Side-chain swaps in an antibody Fv against a bacterial DNA-binding protein

The target is a DNA-binding protein from Gammaproteobacteria, or possibly one domain of it: MNRTLLTASELANRIHFSSTYINHALKDTIFLQGQHYIRPFGGRKIFYIWEEIEKEMFKTTVRPMMAIPMAKGGICRG

The starting binder is an antibody Fv: VH: QVQLVQSGAEVKKPGSSVKVSCKASGGSFSNSPFHWVRQAPGQGLEWIGRIYLFFGKLNYNQKFKGRATITADKSTSTAYMELSSLRSEDTAVYYCARQEPLPELEGIYWGQGTLVTVSS VL: QIQLTQSPSSLSASVGDRVTITCSASSSVISMYWYQQKPGKAPKAWIYYASTLQSGVPSRFSGSGSGTDYTLTISSLQPEDFATYYCQQTSGGEDTFGGGTKVEIK

HC and LC mark the binder's heavy and light chains, numbered sequentially along each chain shown. All structures and binding effects described here are computed predictions, and none is a laboratory measurement.

The site spans helices and loops of the target. In the starting model, HC Tyr52, Phe54 and Phe55 of the CDR-H2 loop cover a largely hydrophobic patch that includes target Phe17, Leu26, Ile30, Phe31 and Met57. CDR-H3 lies along target Phe17, Ser18, Thr20 and Tyr21, mixing packing with hydrogen bonds. The LC meets target Thr20, Tyr21 and His24 in a helical stretch, and target Asp28 and Thr29 in the following loop. Each variant is built on, and compared with, the best design so far, called the parent sequence.

1. HC Phe54 to Leu ranks better than the starting design. Leucine keeps the ring's contacts with target Phe17 and Met57, while the pose shifts and HC Leu102 comes to rest against target His16. A smaller hydrophobic side chain may let the loops settle more comfortably on the target. The swap is carried forward.

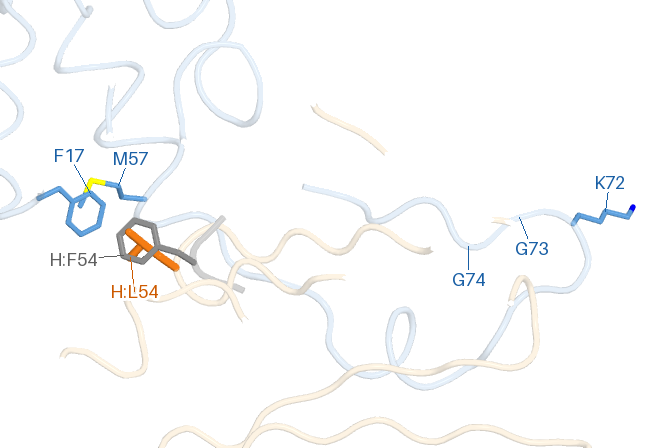
HC Phe54 to Leu near target Phe17 and Met57, with the old side chain in gray, the new one in orange and target residues in blue. Dashes in these pictures mark polar contacts in a single prediction; only those that persist from model to model count as bonds in the text.

2. HC Pro101 to Met, LC Ile30 to Lys and LC Gly92 to Met together rank far worse. In the parent sequence, the proline sits against target Phe17 and Tyr21 and makes a backbone-to-backbone hydrogen bond with target Ser18. The isoleucine rests on target Asp28 and Thr29, which the glycine only grazes. The variant has no reliable modelled pose. Losing proline's rigidity may disturb CDR-H3, but the swaps cannot be judged separately, and none is kept.

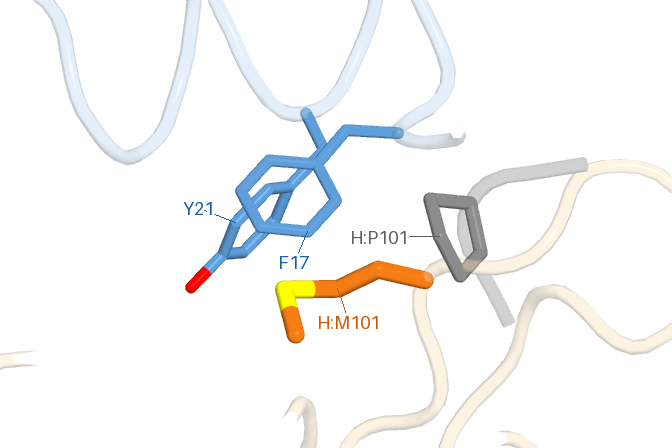
HC Pro101 to Met beside target Phe17 and Tyr21.

3. HC Tyr52 to Ala gives a poorer predicted binder. The tyrosine lies against target Ile30, whereas alanine finds no lasting contact and the pose moves. A methyl group is probably too short to cover this edge of the hydrophobic patch, and tyrosine stays.

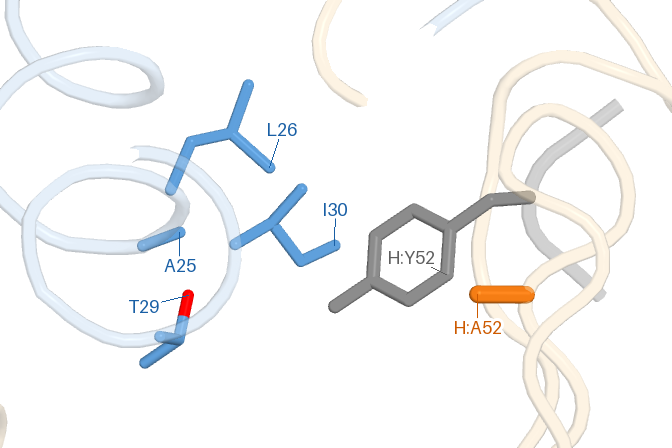
HC Tyr52 to Ala with target Ala25, Leu26, Thr29 and Ile30.

4. With HC Glu106 to Lys, the variant is expected to be a much weaker binder. Glutamate forms hydrogen bonds with target Ser18 and Thr20, and with lysine the complex cannot be placed with confidence. A carboxylate accepts hydrogen bonds, while lysine's longer, positively charged side chain donates them, so it is probably a poor match here. The swap is dropped.

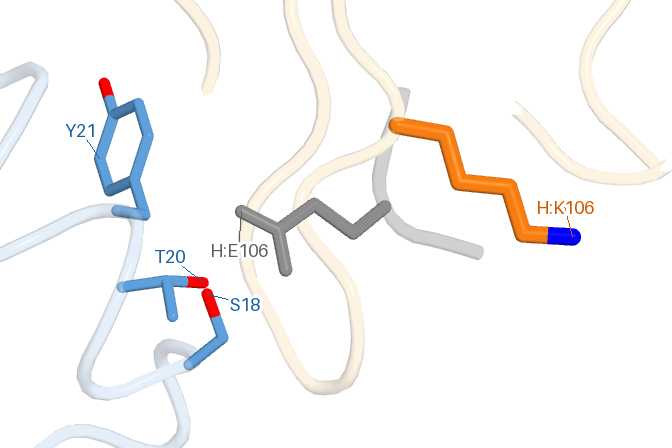
HC Glu106 to Lys, overlaid on the parent pose, with target Ser18, Thr20 and Tyr21.

5. HC Leu102 to Val outperforms the parent sequence in silico. Both side chains contact target His16, and although the pose shifts, the contacts do not explain the gain. Valine joins HC Leu54 in the parent sequence.

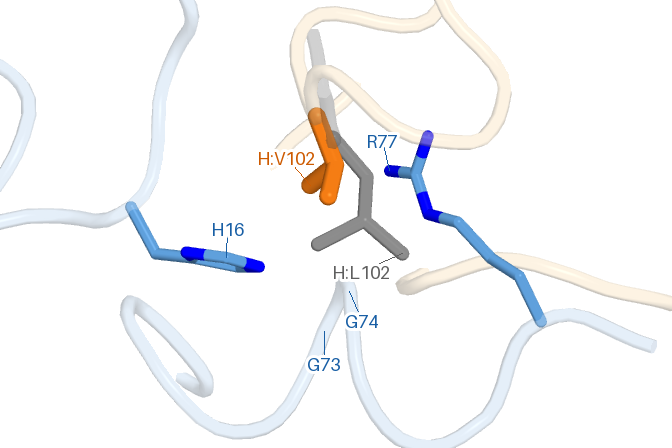
HC Leu102 to Val near target His16, with the earlier binder overlaid on the new pose.

6. The combination of HC Gln99 to Met, HC Val102 to Ser and LC Thr90 to Ser ranks higher. Methionine lies against target Tyr21 as glutamine does, and its less polar side chain may suit the aromatic ring. HC Ser102 trades valine's packing against target His16 for a light brush with His16, Phe17 and Ser18, and LC Ser90 gives up a marginal contact with target Thr29. In the adjusted pose, HC Tyr52 gains a hydrogen bond to target Tyr21 and HC Glu104 settles against target His16. The benefit may therefore come partly through unchanged residues, and no single swap can take the credit. All three are carried forward.

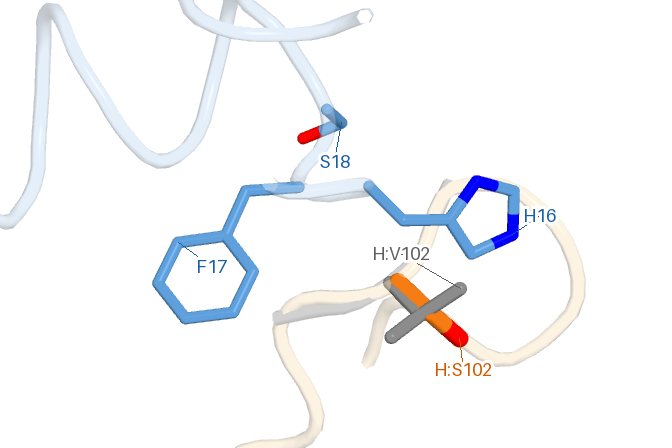
HC Val102 to Ser with target His16, Phe17 and Ser18, the earlier binder overlaid on the new pose.

7. HC Glu106 to Ile ranks far lower. Isoleucine only skims target Ser18, Thr20 and Tyr21, and its side chain cannot replace glutamate's hydrogen bonds. The pose moves, and the bond from HC Tyr52 to target Tyr21 also disappears. Together with the lysine variant, this suggests that the spot needs a hydrogen-bond acceptor. Glutamate is retained.

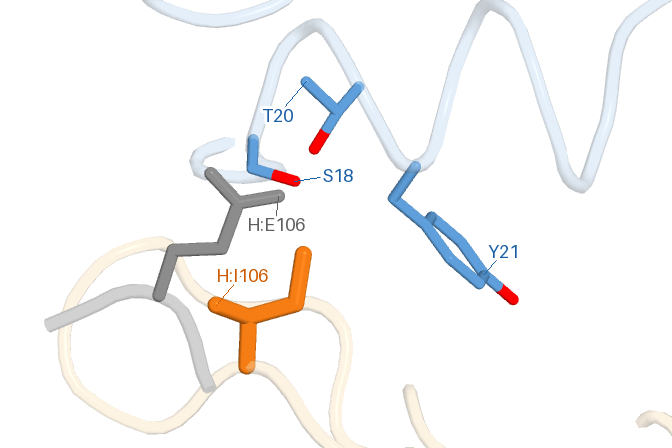
HC Glu106 to Ile beside target Ser18, Thr20 and Tyr21.

8. HC Pro101 to Ile, HC Ser102 to Gln and HC Pro103 to Ile make a much poorer predicted binder. In the parent sequence, the two prolines between them cover target His16, Phe17, Ser18 and Tyr21, while the serine makes little contact. No dependable pose emerges for the variant. Isoleucine is hydrophobic but lacks the ring that constrains proline's backbone, so the loop may lose its shape, though the glutamine could also contribute. The parent sequence is unchanged.

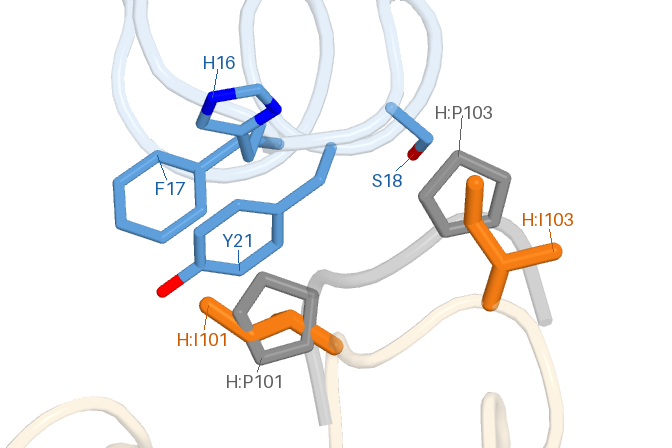
HC Pro101 to Ile and HC Pro103 to Ile with target His16, Phe17, Ser18 and Tyr21.

9. A variant with HC Gly56 to Glu, HC Pro103 to Arg and LC Tyr49 to Ile underperforms badly in silico. The glutamate rests against target Lys59 and Thr60, in a region that glycine hardly reaches. However, arginine replaces proline's packing along target His16, Phe17 and Ser18 with glancing contacts, and isoleucine keeps target Thr20 and His24 but loses Tyr21. As the pose shifts, HC Glu104 loses its packing and hydrogen bond with target His16, and HC Glu106 its bond to target Thr20. New contact at the edge apparently cannot offset these losses, and the swaps are discarded.

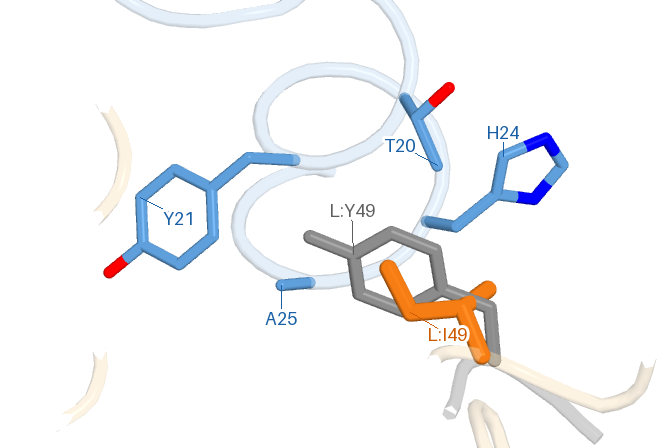
LC Tyr49 to Ile with target Thr20, Tyr21, His24 and Ala25.

10. HC Leu54 to His, HC Pro101 to Met and LC Ser31 to Tyr rank far worse as a set. They alter the leucine on target Phe17 and Met57, the proline on target Phe17 and Tyr21, and the serine that hydrogen bonds to the backbone of target His24. The resulting pose is too uncertain to interpret. Added polarity on a hydrophobic patch, a looser loop and extra bulk near the target backbone are all plausible causes. None of the swaps is kept.

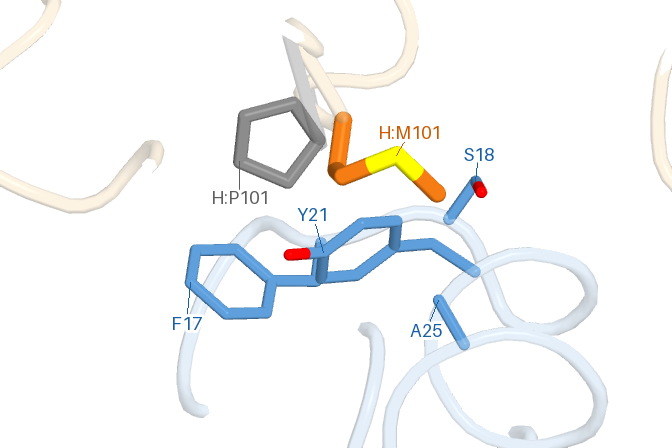
HC Pro101 to Met, overlaid on the parent pose, with target Phe17, Ser18, Tyr21 and Ala25.

11. With HC Tyr52 to Lys, HC Phe55 to Tyr and LC Ser31 to His, the Fv is expected to be a far weaker binder. In the parent sequence, HC Tyr52 links target Tyr21 and Ile30, HC Phe55 nestles among target Leu26, Ile30, Phe31, Glu56 and Met57, and LC Ser31 bonds to the backbone of target His24. The variant yields no trustworthy pose. Bringing a charge and a new hydroxyl onto a mostly nonpolar surface may be costly, although the histidine's effect cannot be separated from theirs. The parent sequence stands.

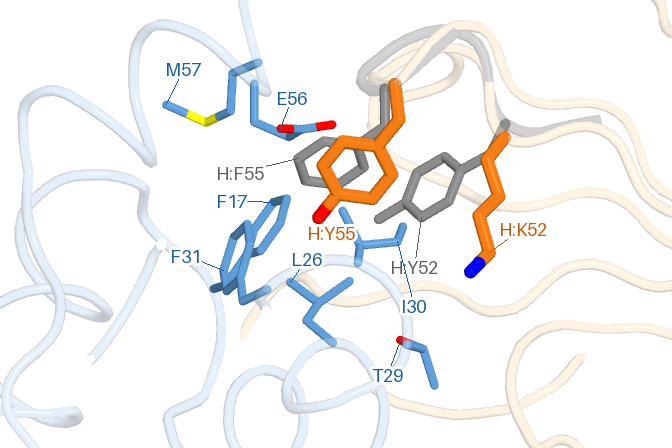
HC Phe55 to Tyr and HC Tyr52 to Lys, overlaid on the parent pose, near target Phe17, Leu26, Ile30, Phe31 and Met57.

12. HC Tyr52 to Phe ranks lower. The ring still meets target Ile30, but the hydrogen bond to target Tyr21 is gone and the pose shifts. Since only the hydroxyl is removed, it appears to add something beyond the packing probed by the alanine variant. Tyrosine is kept.

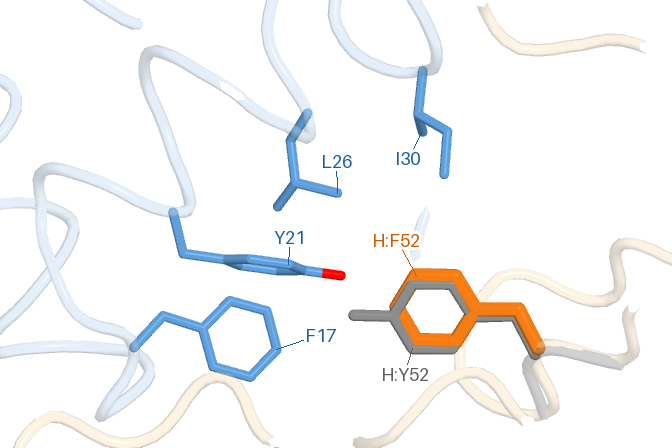
HC Tyr52 to Phe with target Phe17, Tyr21, Leu26 and Ile30.

13. HC Phe55 to Ala produces a far poorer predicted binder. The swap removes the ring that fits among target Leu26, Ile30, Phe31, Glu56 and Met57, and the Fv no longer has a well-defined position on the target. So large an effect from one swap suggests that this phenylalanine is a hydrophobic anchor. It remains in place.

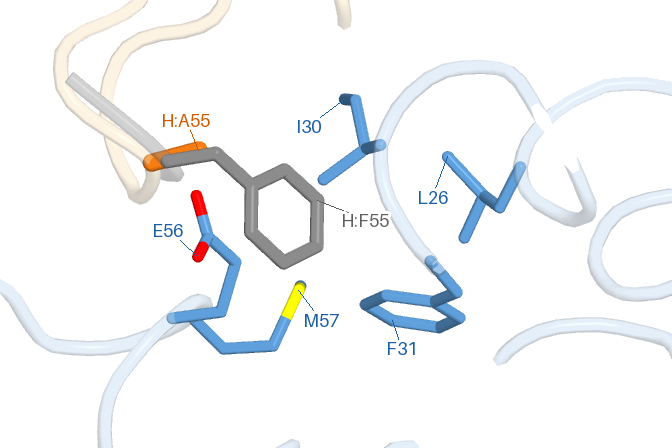
HC Phe55 to Ala among target Leu26, Ile30, Phe31, Glu56 and Met57.

14. HC Leu58 to Val underperforms in silico. Leucine, which starts out against target Val62, contacts target Pro64 in the current parent sequence. Valine holds no consistent contact, and the shifted pose lacks the bond from HC Tyr52 to target Tyr21. The shorter side chain probably cannot reach this target loop, and the swap is not adopted.

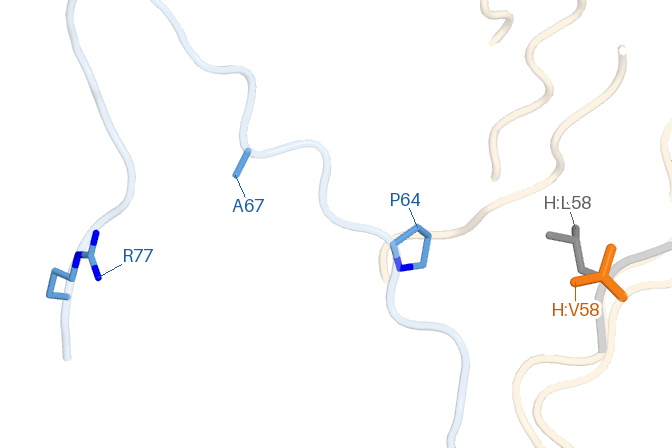
HC Leu58 to Val with target Pro64, Ala67 and Arg77.

15. LC Ile30 to His, LC Ser31 to Asn and LC Tyr49 to Ala together rank much lower. Histidine keeps contact with target Asp28 but loses Thr29. Asparagine preserves the bond to the backbone of target His24 and also leans on that residue. Alanine retains target His24 but loses Thr20 and Tyr21. In the altered pose, HC Pro33 picks up target Tyr21 and LC Tyr48 picks up target Thr20. Meanwhile, HC Leu54 leaves target Met57, and the bonds from HC Tyr52 to target Tyr21 and HC Glu106 to target Thr20 break. The LC thus seems to help position the HC. The variant is set aside.

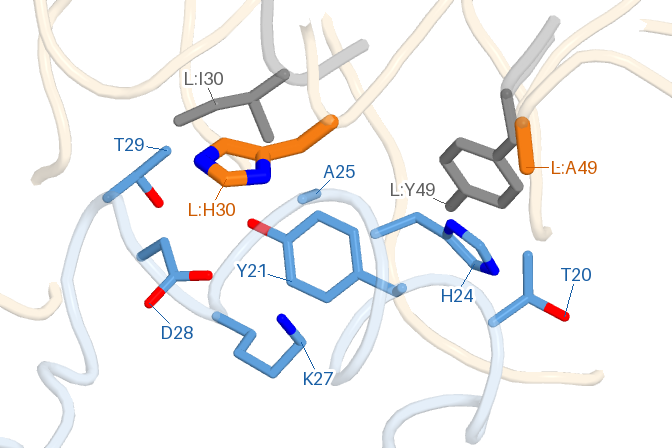
LC Tyr49 to Ala and LC Ile30 to His near target Thr20, Tyr21, His24, Asp28 and Thr29.

16. HC Asn31 to Val, HC Phe55 to Arg and LC Gly92 to His give a variant that ranks far worse. In the parent sequence, the asparagine rests on target Phe17, the phenylalanine occupies the hydrophobic patch, and the glycine just brushes target Thr29. No convincing pose is found after the swaps. Loss of the aromatic anchor is a likely cause, in line with variant 13, though the other swaps may add to it. The parent sequence is retained.

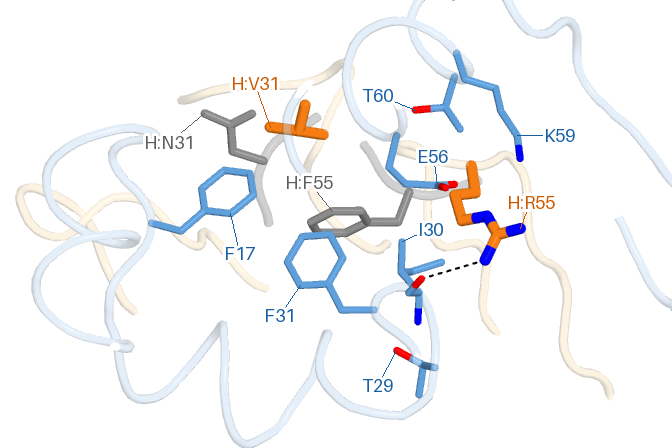
HC Phe55 to Arg and HC Asn31 to Val near target Phe17, Ile30, Phe31 and Glu56.

The best design overall is variant 6: VH: QVQLVQSGAEVKKPGSSVKVSCKASGGSFSNSPFHWVRQAPGQGLEWIGRIYLLFGKLNYNQKFKGRATITADKSTSTAYMELSSLRSEDTAVYYCARMEPSPELEGIYWGQGTLVTVSS VL: QIQLTQSPSSLSASVGDRVTITCSASSSVISMYWYQQKPGKAPKAWIYYASTLQSGVPSRFSGSGSGTDYTLTISSLQPEDFATYYCQQSSGGEDTFGGGTKVEIK

It differs from the start by HC Phe54 to Leu, HC Gln99 to Met, HC Leu102 to Ser and LC Thr90 to Ser. It ranks far better than the starting design, and its interface is predicted with confidence.

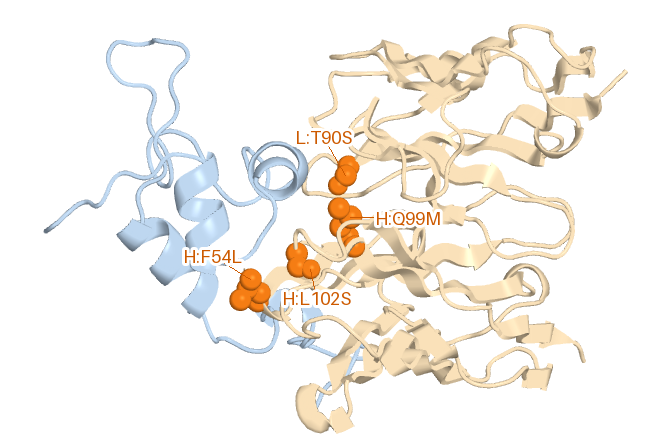
The whole final complex, with the target in pale blue, the binder in pale orange and side chains that differ from the start as orange spheres.

On the target's hydrophobic patch, the predictions favor a phenylalanine at HC 55, flanked by leucine rather than phenylalanine at HC 54. They prefer tyrosine at HC 52, with a ring for target Ile30 and a hydroxyl for target Tyr21, and the reach of leucine at HC 58. At target Ser18 and Thr20, they favor the hydrogen-bonding carboxylate of HC Glu106. At HC 102, a side chain smaller than leucine does better.

Other preferences rest on combined swaps and are less certain. These are methionine at HC 99 against target Tyr21, prolines at HC 101 and 103 along target Phe17 and Ser18, and LC Ile30, Ser31 and Tyr49 supporting the interface from the side. The predictions argue against shrinking HC 52, 55 or 58, placing a positive or nonpolar side chain at HC 106, and making groups of swaps that remove the CDR-H3 prolines or put charge on the hydrophobic patch.